Tuning a nanobody against a cupin domain

The target is a cupin type-2 domain-containing protein, and the sequence used here may be just one domain of it. The binding site is a stretch of largely hydrophobic beta strands, bordered by loops that carry polar and positively charged side chains. All the structures and binding outcomes below come from computation, and none has been measured.

The target sequence: MTDPREELTSSDKKREELIGKVLATNDLLQYQDGTVASRMIVFKKAGTITLFAFDAGEGLSEHSAPYDAILTVTDGEADVTIEGKPFTVRAGEMIILPANKPHGVQAKKRFKMTLTMIRE

The starting binder, a 118-residue nanobody: EVQLVESGGGLVQPGGSLRLSCAASGYDVDILASGWYRQAPGKGREFVAAIRVDGGTEYADSVKGRFTISRDNSKNTVYLQMNSLRAEDTAVYYCAALDDVFLRPNYWGQGTQVTVSS

In silico complex, binder last:
């Protein structure tokens, strides 16, 4: 395991450096102009937790996944589509994306979210 | 520590074939989606192929029918079989680990050069 003295450096000292610390979720990933940034903070056989930061006007086109995914907005608000039906998810709110159904995400304005998937 | 190491690049004549390998460490390749991207000189990095956790695949239109992505979980390795190579396929090819919900790259390899030339 890596030395906590180095937890702020960028190399590949990723999730071990996060364990046992109070994390300000919105500080873990910064917005990037003209794109959607992401950072996986947990990835295991049992599931994943990934952070996303969307610049205004960006989005992710419709995809599906074989497990339910929990989308939690942590900053701003997201326009989420599930099977063509629109939802607005605001900071502090979540929506569960159903397995094997198409879903997409759009940012009218910047927003951040976490995406949690449990594989069982 | 997540590491992705590409190999198998080289010089090949048009119409030839190469197989690229991406050896993963720090995680099991069957828990994340995997992808291949490429970057020609002076251009941006472009999507080539992806394989999802469930084995589903996606390809860029420019390579469909010629390239095949695959995964060998026992060797913790992802492959790109490239057939019928053309000069326009010349690029540095990068392996990436992707989130499986939206296929966004989170980790990159160092790249391996593929050159298609007479």
């Amino acid at each position: 395991m890596t030395d906590p003295r180095e937890e702020l450096t960028s190399s590949d000292k990723k999730r071990e450096e996060l364990i046992g610390k109070v994390l300000a979720t919105n500080d873990l990933l910064q917005y990037q102009d003209g794109t959607v940034a992401s950072r996986m903070i947990v990835f295991k056989k049992a599931g994943t937790i990934t952070l996303f930061a969307f610049d205004a006007g960006e989005g992710l086109s419709e995809h599906s996944a074989p497990y339910d995914a929990i989308l939690t907005v942590t900053d701003g608000e997201a326009d989420v589509t599930i099977e063509g039906k629109p939802f607005t998810v605001r900071a502090g709110e979540m929506i569960i994306l159903p397995a094997n159904k198409p879903h997409g995400v759009q940012a009218k304005k910047r927003f951040k979210m976490t995406l949690t998937m449990i594989r069982e | 520590e997540v590491q992705l190491v590409e190999s198998g690049g080289g010089l090949v004549q048009p119409g030839g074939s190469l197989r690229l390998s991406c050896a993963a460490s720090g995680y099991d390749v069957d828990i994340l989606a995997s992808g291949w991207y490429r970057q020609a000189p002076g251009k941006g990095r472009e999507f080539v192929a992806a394989i999802r956790v469930d084995g589903g695949t996606e390809y860029a239109d420019s390579v469909k029918g010629r390239f095949t992505i695959s995964r060998d979980n026992s060797k913790n390795t992802v492959y790109l079989q490239m057939n019928s190579l053309r000069a326009e396929d010349t690029a540095v090819y990068y392996c990436a680990a992707l989130d499986d919900v939206f296929l966004r790259p989170n980790y990159w390899g160092q790249g391996t050069q593929v050159t298609v030339s007479s």

Residues are numbered sequentially along each chain, without an antibody numbering scheme. At the start, the nanobody's CDR1 loop sits around the target's Phe43, while CDR3 reaches across the strands. Substitutions are always in the binder, and each mutant is built on and compared with the running best.

V53P/D100E/R104F is predicted to strengthen binding and becomes the running best. In CDR3, Arg104 hydrogen-bonded to the target's Thr35 and the backbone of Val36. Phe104 gives up those bonds but keeps the packing on Val36, Phe52 and Leu60 and adds Ser38, and a ring plausibly suits this greasy patch better than a charge. Where Asp100 only grazed the target, the longer Glu100 packs on its Met117 and forms a salt bridge with its Arg119. Position 53, in CDR2, stays marginal. The three changes share the credit.

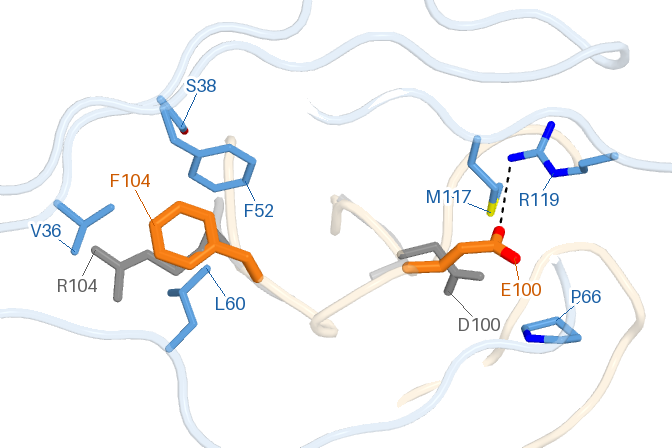
R104F and D100E near the target's Val36, Phe52, Leu60, Met117 and Arg119, with old side chains gray, new ones orange and target residues blue. The close-ups each come from a single predicted structure, whose polar contacts are dashed; only those that persist from model to model count as bonds in the text.

R52S/V101F brings a large predicted loss, with no reliable pose. The binder's Arg52 had hydrogen-bonded to the target's His63 and the backbone of Ser64, and Val101 nestled among its Ala69, His103, Leu115 and Met117. Serine probably cannot reach as far, and phenylalanine may be too big for that space.

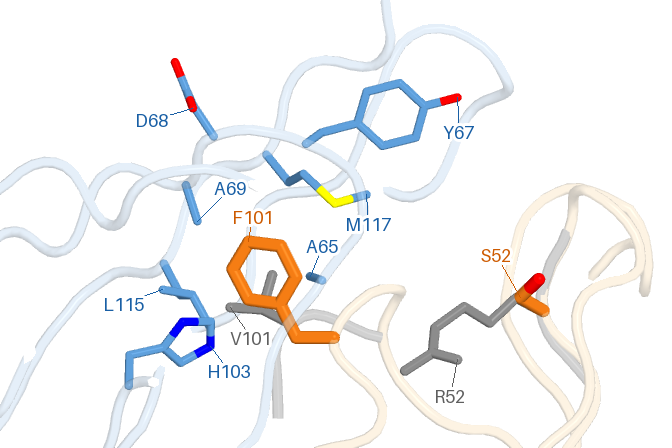
V101F and R52S laid onto the earlier pose, with the target's Ala69, His103, Leu115 and Met117.

I31W/V101L/F104V is predicted to bind much more weakly. Trp31 keeps the contacts of Ile31 in CDR1, so suspicion falls on CDR3. Leu101 loses the target's Ala69 and Met117 and the backbone hydrogen bond to its His103, while Val104 reaches only Phe52. This suggests too much bulk at one position and too little at the other.

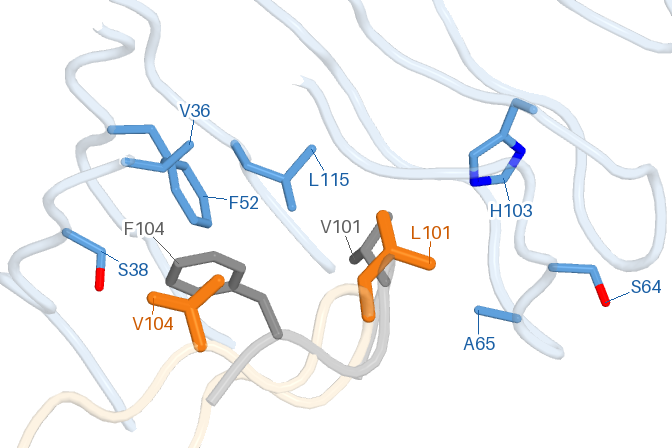
V101L and F104V with the target's Val36, Phe52, His103 and Leu115.

D54E leaves predicted binding about the same and is not kept. Aspartate and glutamate alike only brush the target's Pro66, so the extra length in CDR2 seems to find little use.

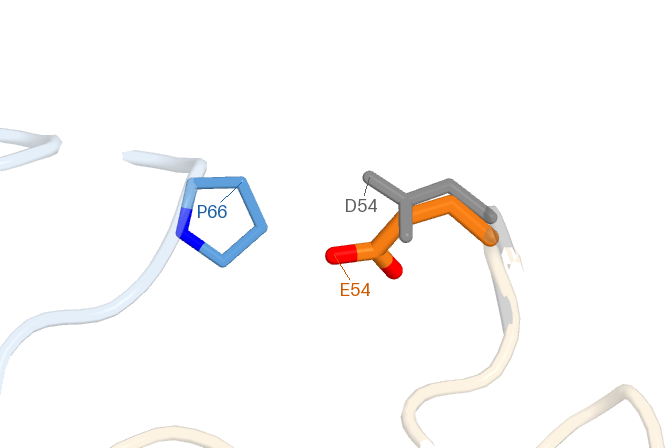
D54E beside the target's Pro66.

Y27F/F102T is expected to hurt badly, and the complex cannot be modelled with confidence. The binder's Tyr27 lay against the target's Phe43, and Phe102 filled a pocket lined by its Leu60, Leu97, His103, Gly104, Val105 and Leu115. Position 27 keeps a ring, whereas a small, polar threonine would probably leave much of that pocket empty.

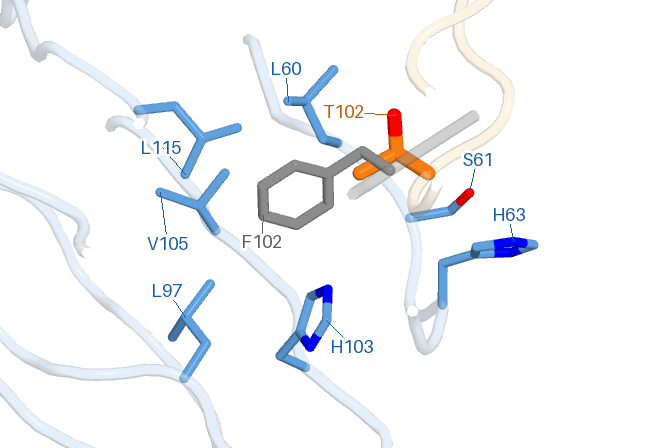
F102T laid onto the earlier pose, among the target's Leu60, Leu97, His103, Val105 and Leu115.

D54Y/F102Y/L103F is a predicted loss. Tyr54 finds new packing on the target's Tyr67 and Arg119, and Phe103 rests on its His63 as leucine did. Tyr102 hydrogen-bonds to the target's His103 but no longer touches Leu97, and the binder's Val101 loses its backbone bond to that same histidine. The added hydroxyl may sit awkwardly in the hydrophobic pocket, though it is not tested alone.

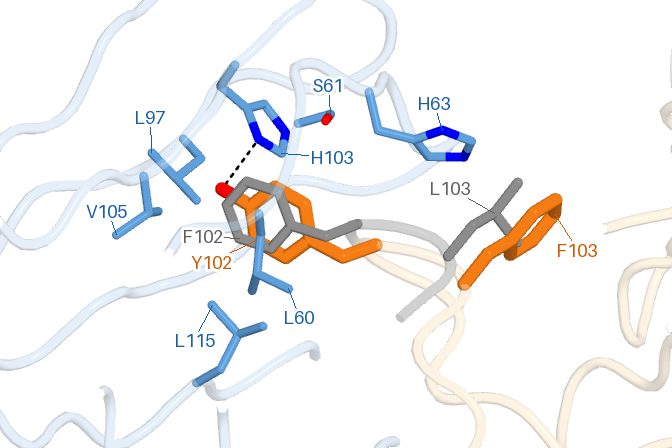
F102Y and L103F with the target's Leu60, His63, Leu97 and His103.

L32A/L103I is predicted to weaken binding. Ile103 maintains the contact with the target's His63. In CDR1, however, Leu32 spanned the target's Met40 and Phe43, and alanine reaches only Phe43. The binder's Tyr107 also comes off Met40, so thinner cover over this methionine is a likely cost.

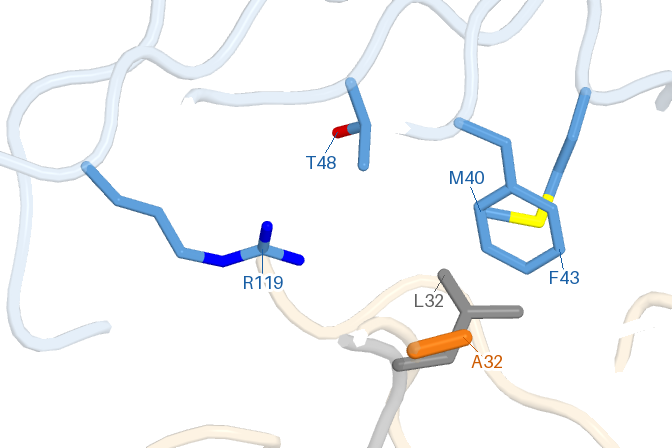
L32A beside the target's Met40 and Phe43.

N106H gives a predicted gain and is carried forward. Like the asparagine it replaces in CDR3, His106 hydrogen-bonds to the target's Ser38 and packs on Met40, but its ring also reaches Phe52. Elsewhere, the binder's Phe102 gains a backbone hydrogen bond to the target's His63, while Asp99 loses a bond to the target's Thr50. Histidine appears to suit this mixed surface by adding packing without giving up its polar partner.

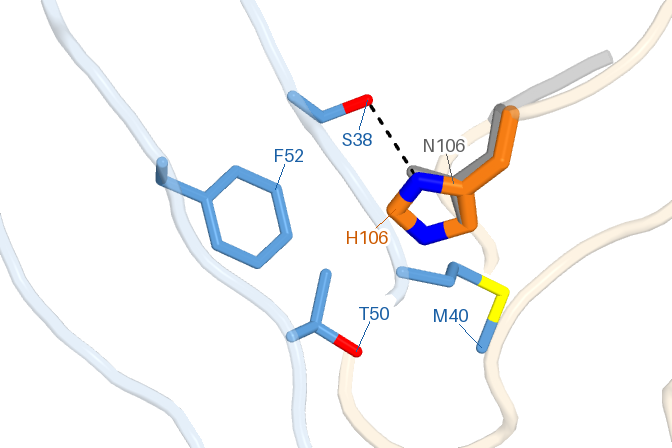
N106H with the target's Ser38, Met40, Thr50 and Phe52.

I31V/L103Y is predicted to bind more tightly and takes over as the running best. Val31 still packs on the target's Phe43, Lys44 and Lys45 and keeps a backbone hydrogen bond to Arg119. Tyr103 takes leucine's place on His63. With the partners unchanged, these contacts do not explain the gain. CDR3 may settle more closely, since Glu100 now meets the target's Pro66 and Val101 its Ala65.

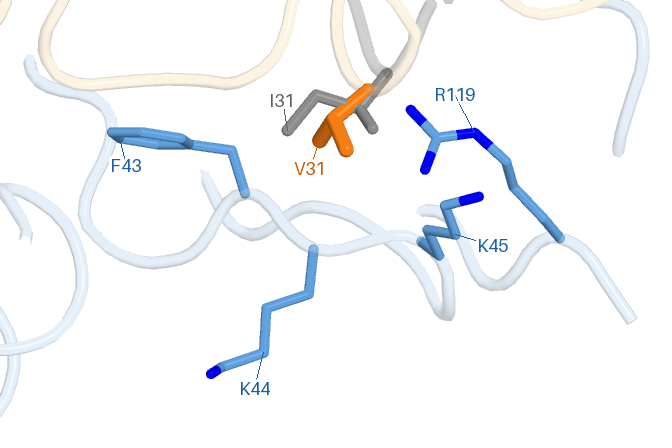
I31V with the target's Phe43, Lys44, Lys45 and Arg119.

D54G/E100D/H106L is predicted to weaken binding sharply. Position 54 has no lasting contact before or after. Asp100 holds the salt bridge to the target's Arg119 but loses Pro66, and Leu106 retains only Met40, dropping the Ser38 hydrogen bond and the Phe52 packing. The binder's Val2 and Leu32 also leave the target's Phe43. Several small losses may be adding up.

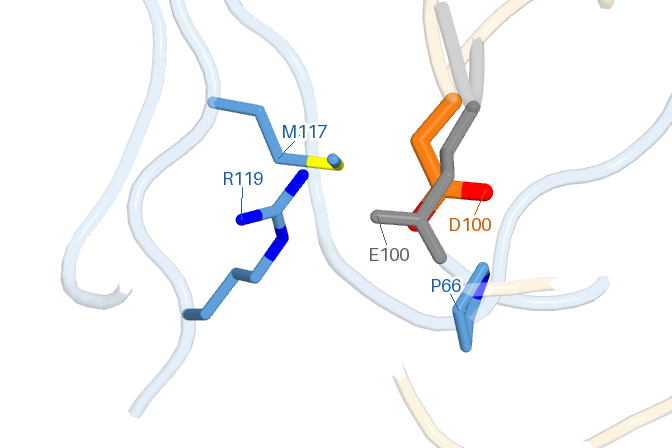
E100D with the target's Pro66, Met117 and Arg119.

With V31R/F102N, the predicted loss is large and the nanobody shifts on the target. Arg31 loses the packing on the target's Lys44 and Lys45 and brings a positive charge close to its Arg15. The binder's Asp30 also loses its salt bridge to Lys45. Asn102 touches only Leu60 of the pocket that phenylalanine filled. Both charge repulsion and a vacated pocket could contribute.

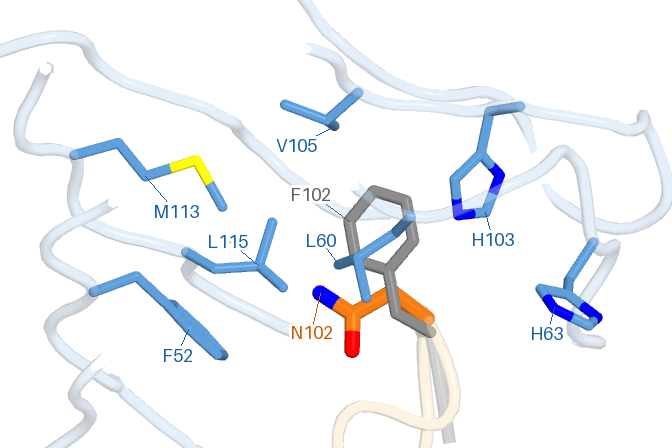
F102N with the target's Leu60, His103, Val105 and Leu115.

Y27F on its own makes no clear difference to predicted binding, so Tyr27 stays. Either ring packs on the target's Phe43, and the hydroxyl looks dispensable. Although the background has changed since, this points to F102T as the damaging half of the earlier pair.

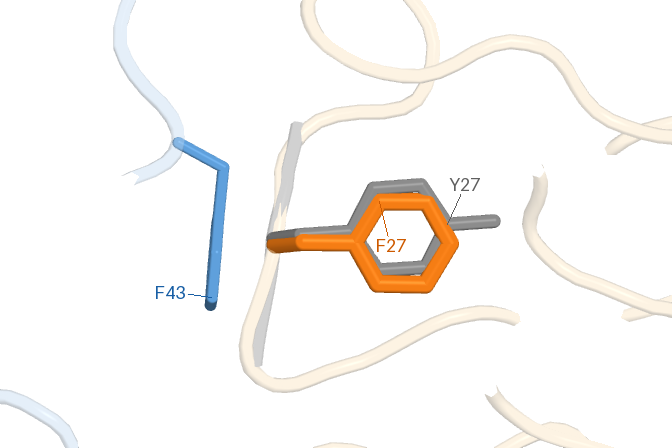
Y27F against the target's Phe43.

V101L/F102H is expected to hurt severely and yields no trustworthy pose. Val101 and Phe102 had together covered the target's His103 and Leu115 and the hydrophobic residues around them. Leucine may crowd the first position, while histidine offers the second a smaller, more polar ring.

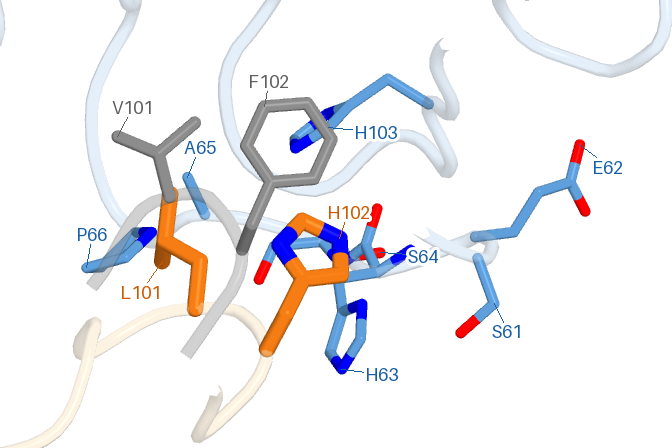
F102H and V101L laid onto the earlier pose, near the target's His63, Ala65, Pro66 and His103.

For Y27A/E100D/H106W, binding is predicted to be far weaker, again with an uncertain pose. The mutant removes a ring that lay on the target's Phe43, shortens the acid paired with its Arg119, and puts a bulky indole where histidine bonded to its Ser38. Any of these could be responsible.

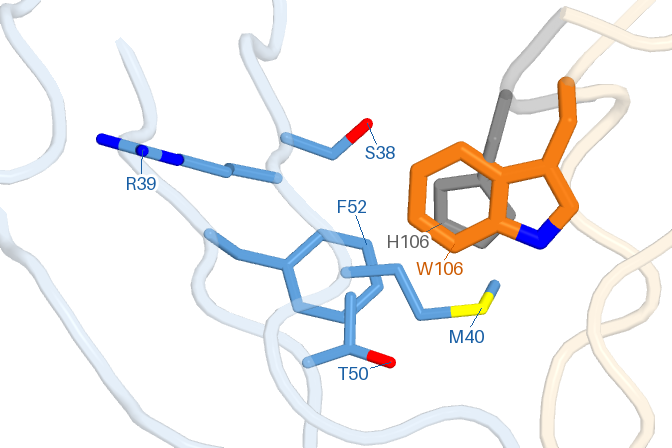
H106W with the target's Ser38, Met40, Thr50 and Phe52.

D30S/P53V/Y103L is predicted to bind more weakly. Ser30 cannot form the salt bridge that Asp30 made from CDR1 to the target's Lys45. Val53, like proline, hardly meets the target's Arg119, and Leu103 stays on His63. The binder's Glu100 also loses its packing on the target's Pro66 and Met117, and Val101 leaves Ala65. The missing charge pair and a looser CDR3 are both plausible causes.

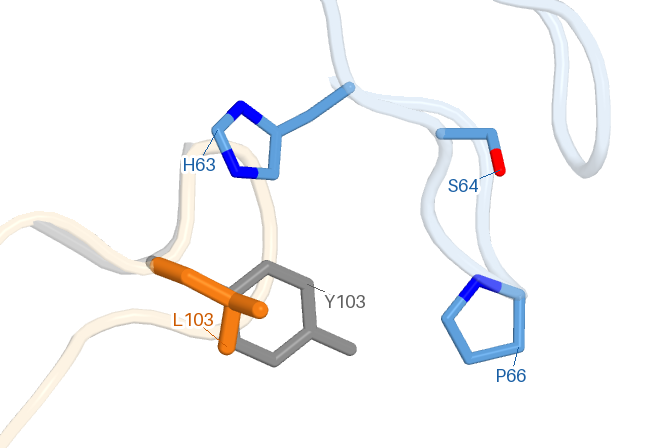
Y103L with the target's His63, Ser64 and Pro66.

H106Y alone produces a large predicted loss. Tyr106 still packs on the target's Ser38 and Met40, but its hydrogen bond goes to Thr50 in place of Ser38, and the Phe52 contact disappears. Farther away, the binder's Val2 and Tyr27 come off the target's Phe43. The longer side chain may be nudging the nanobody out of position.

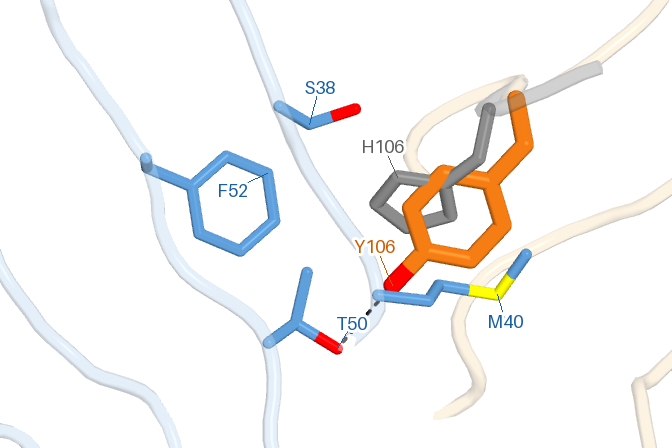
H106Y with the target's Ser38, Met40, Thr50 and Phe52.

The best design overall carries I31V/V53P/D100E/L103Y/R104F/N106H. It is predicted to bind far more tightly than the starting nanobody, and its interface is modelled with confidence.

Its sequence: EVQLVESGGGLVQPGGSLRLSCAASGYDVDVLASGWYRQAPGKGREFVAAIRPDGGTEYADSVKGRFTISRDNSKNTVYLQMNSLRAEDTAVYYCAALDEVFYFPHYWGQGTQVTVSS

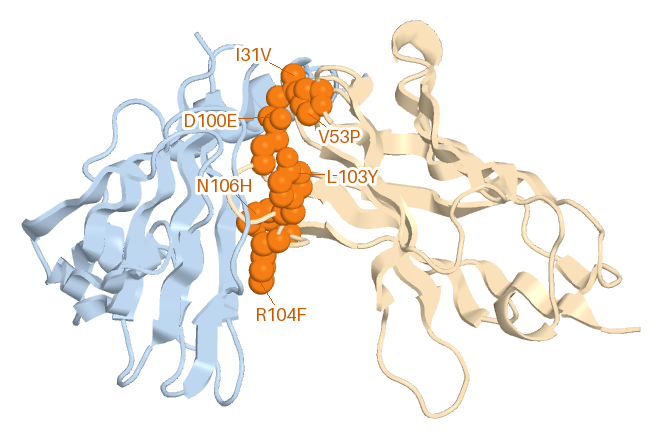
The whole final complex, with the target pale blue, the binder pale orange and the side chains that differ from the start as orange spheres.

The predictions favor a binder with a closely fitted hydrophobic core in CDR3. That means a compact valine at 101 against the target's Leu115 and Met117, a phenylalanine at 102 in the pocket by Leu97 and Val105, and another at 104 over Val36, Phe52 and Leu60. At 106 they favor histidine, a small ring that can bond to the target's Ser38 while packing on Met40 and Phe52. Tyrosine at 103, against the target's His63, is supported only in combination with other changes.

Around that core, the favored designs cover the target's Phe43 and Met40 with a ring at 27 and aliphatic side chains at 31 and 32, and pair its Lys45 and Arg119 with the binder's Asp30 and Glu100. The clearest thing to avoid is tyrosine at 106. Evidence from combined substitutions also argues against extra bulk at 101, polar groups at 102, small side chains at 32 or 104, and a positive charge at 31.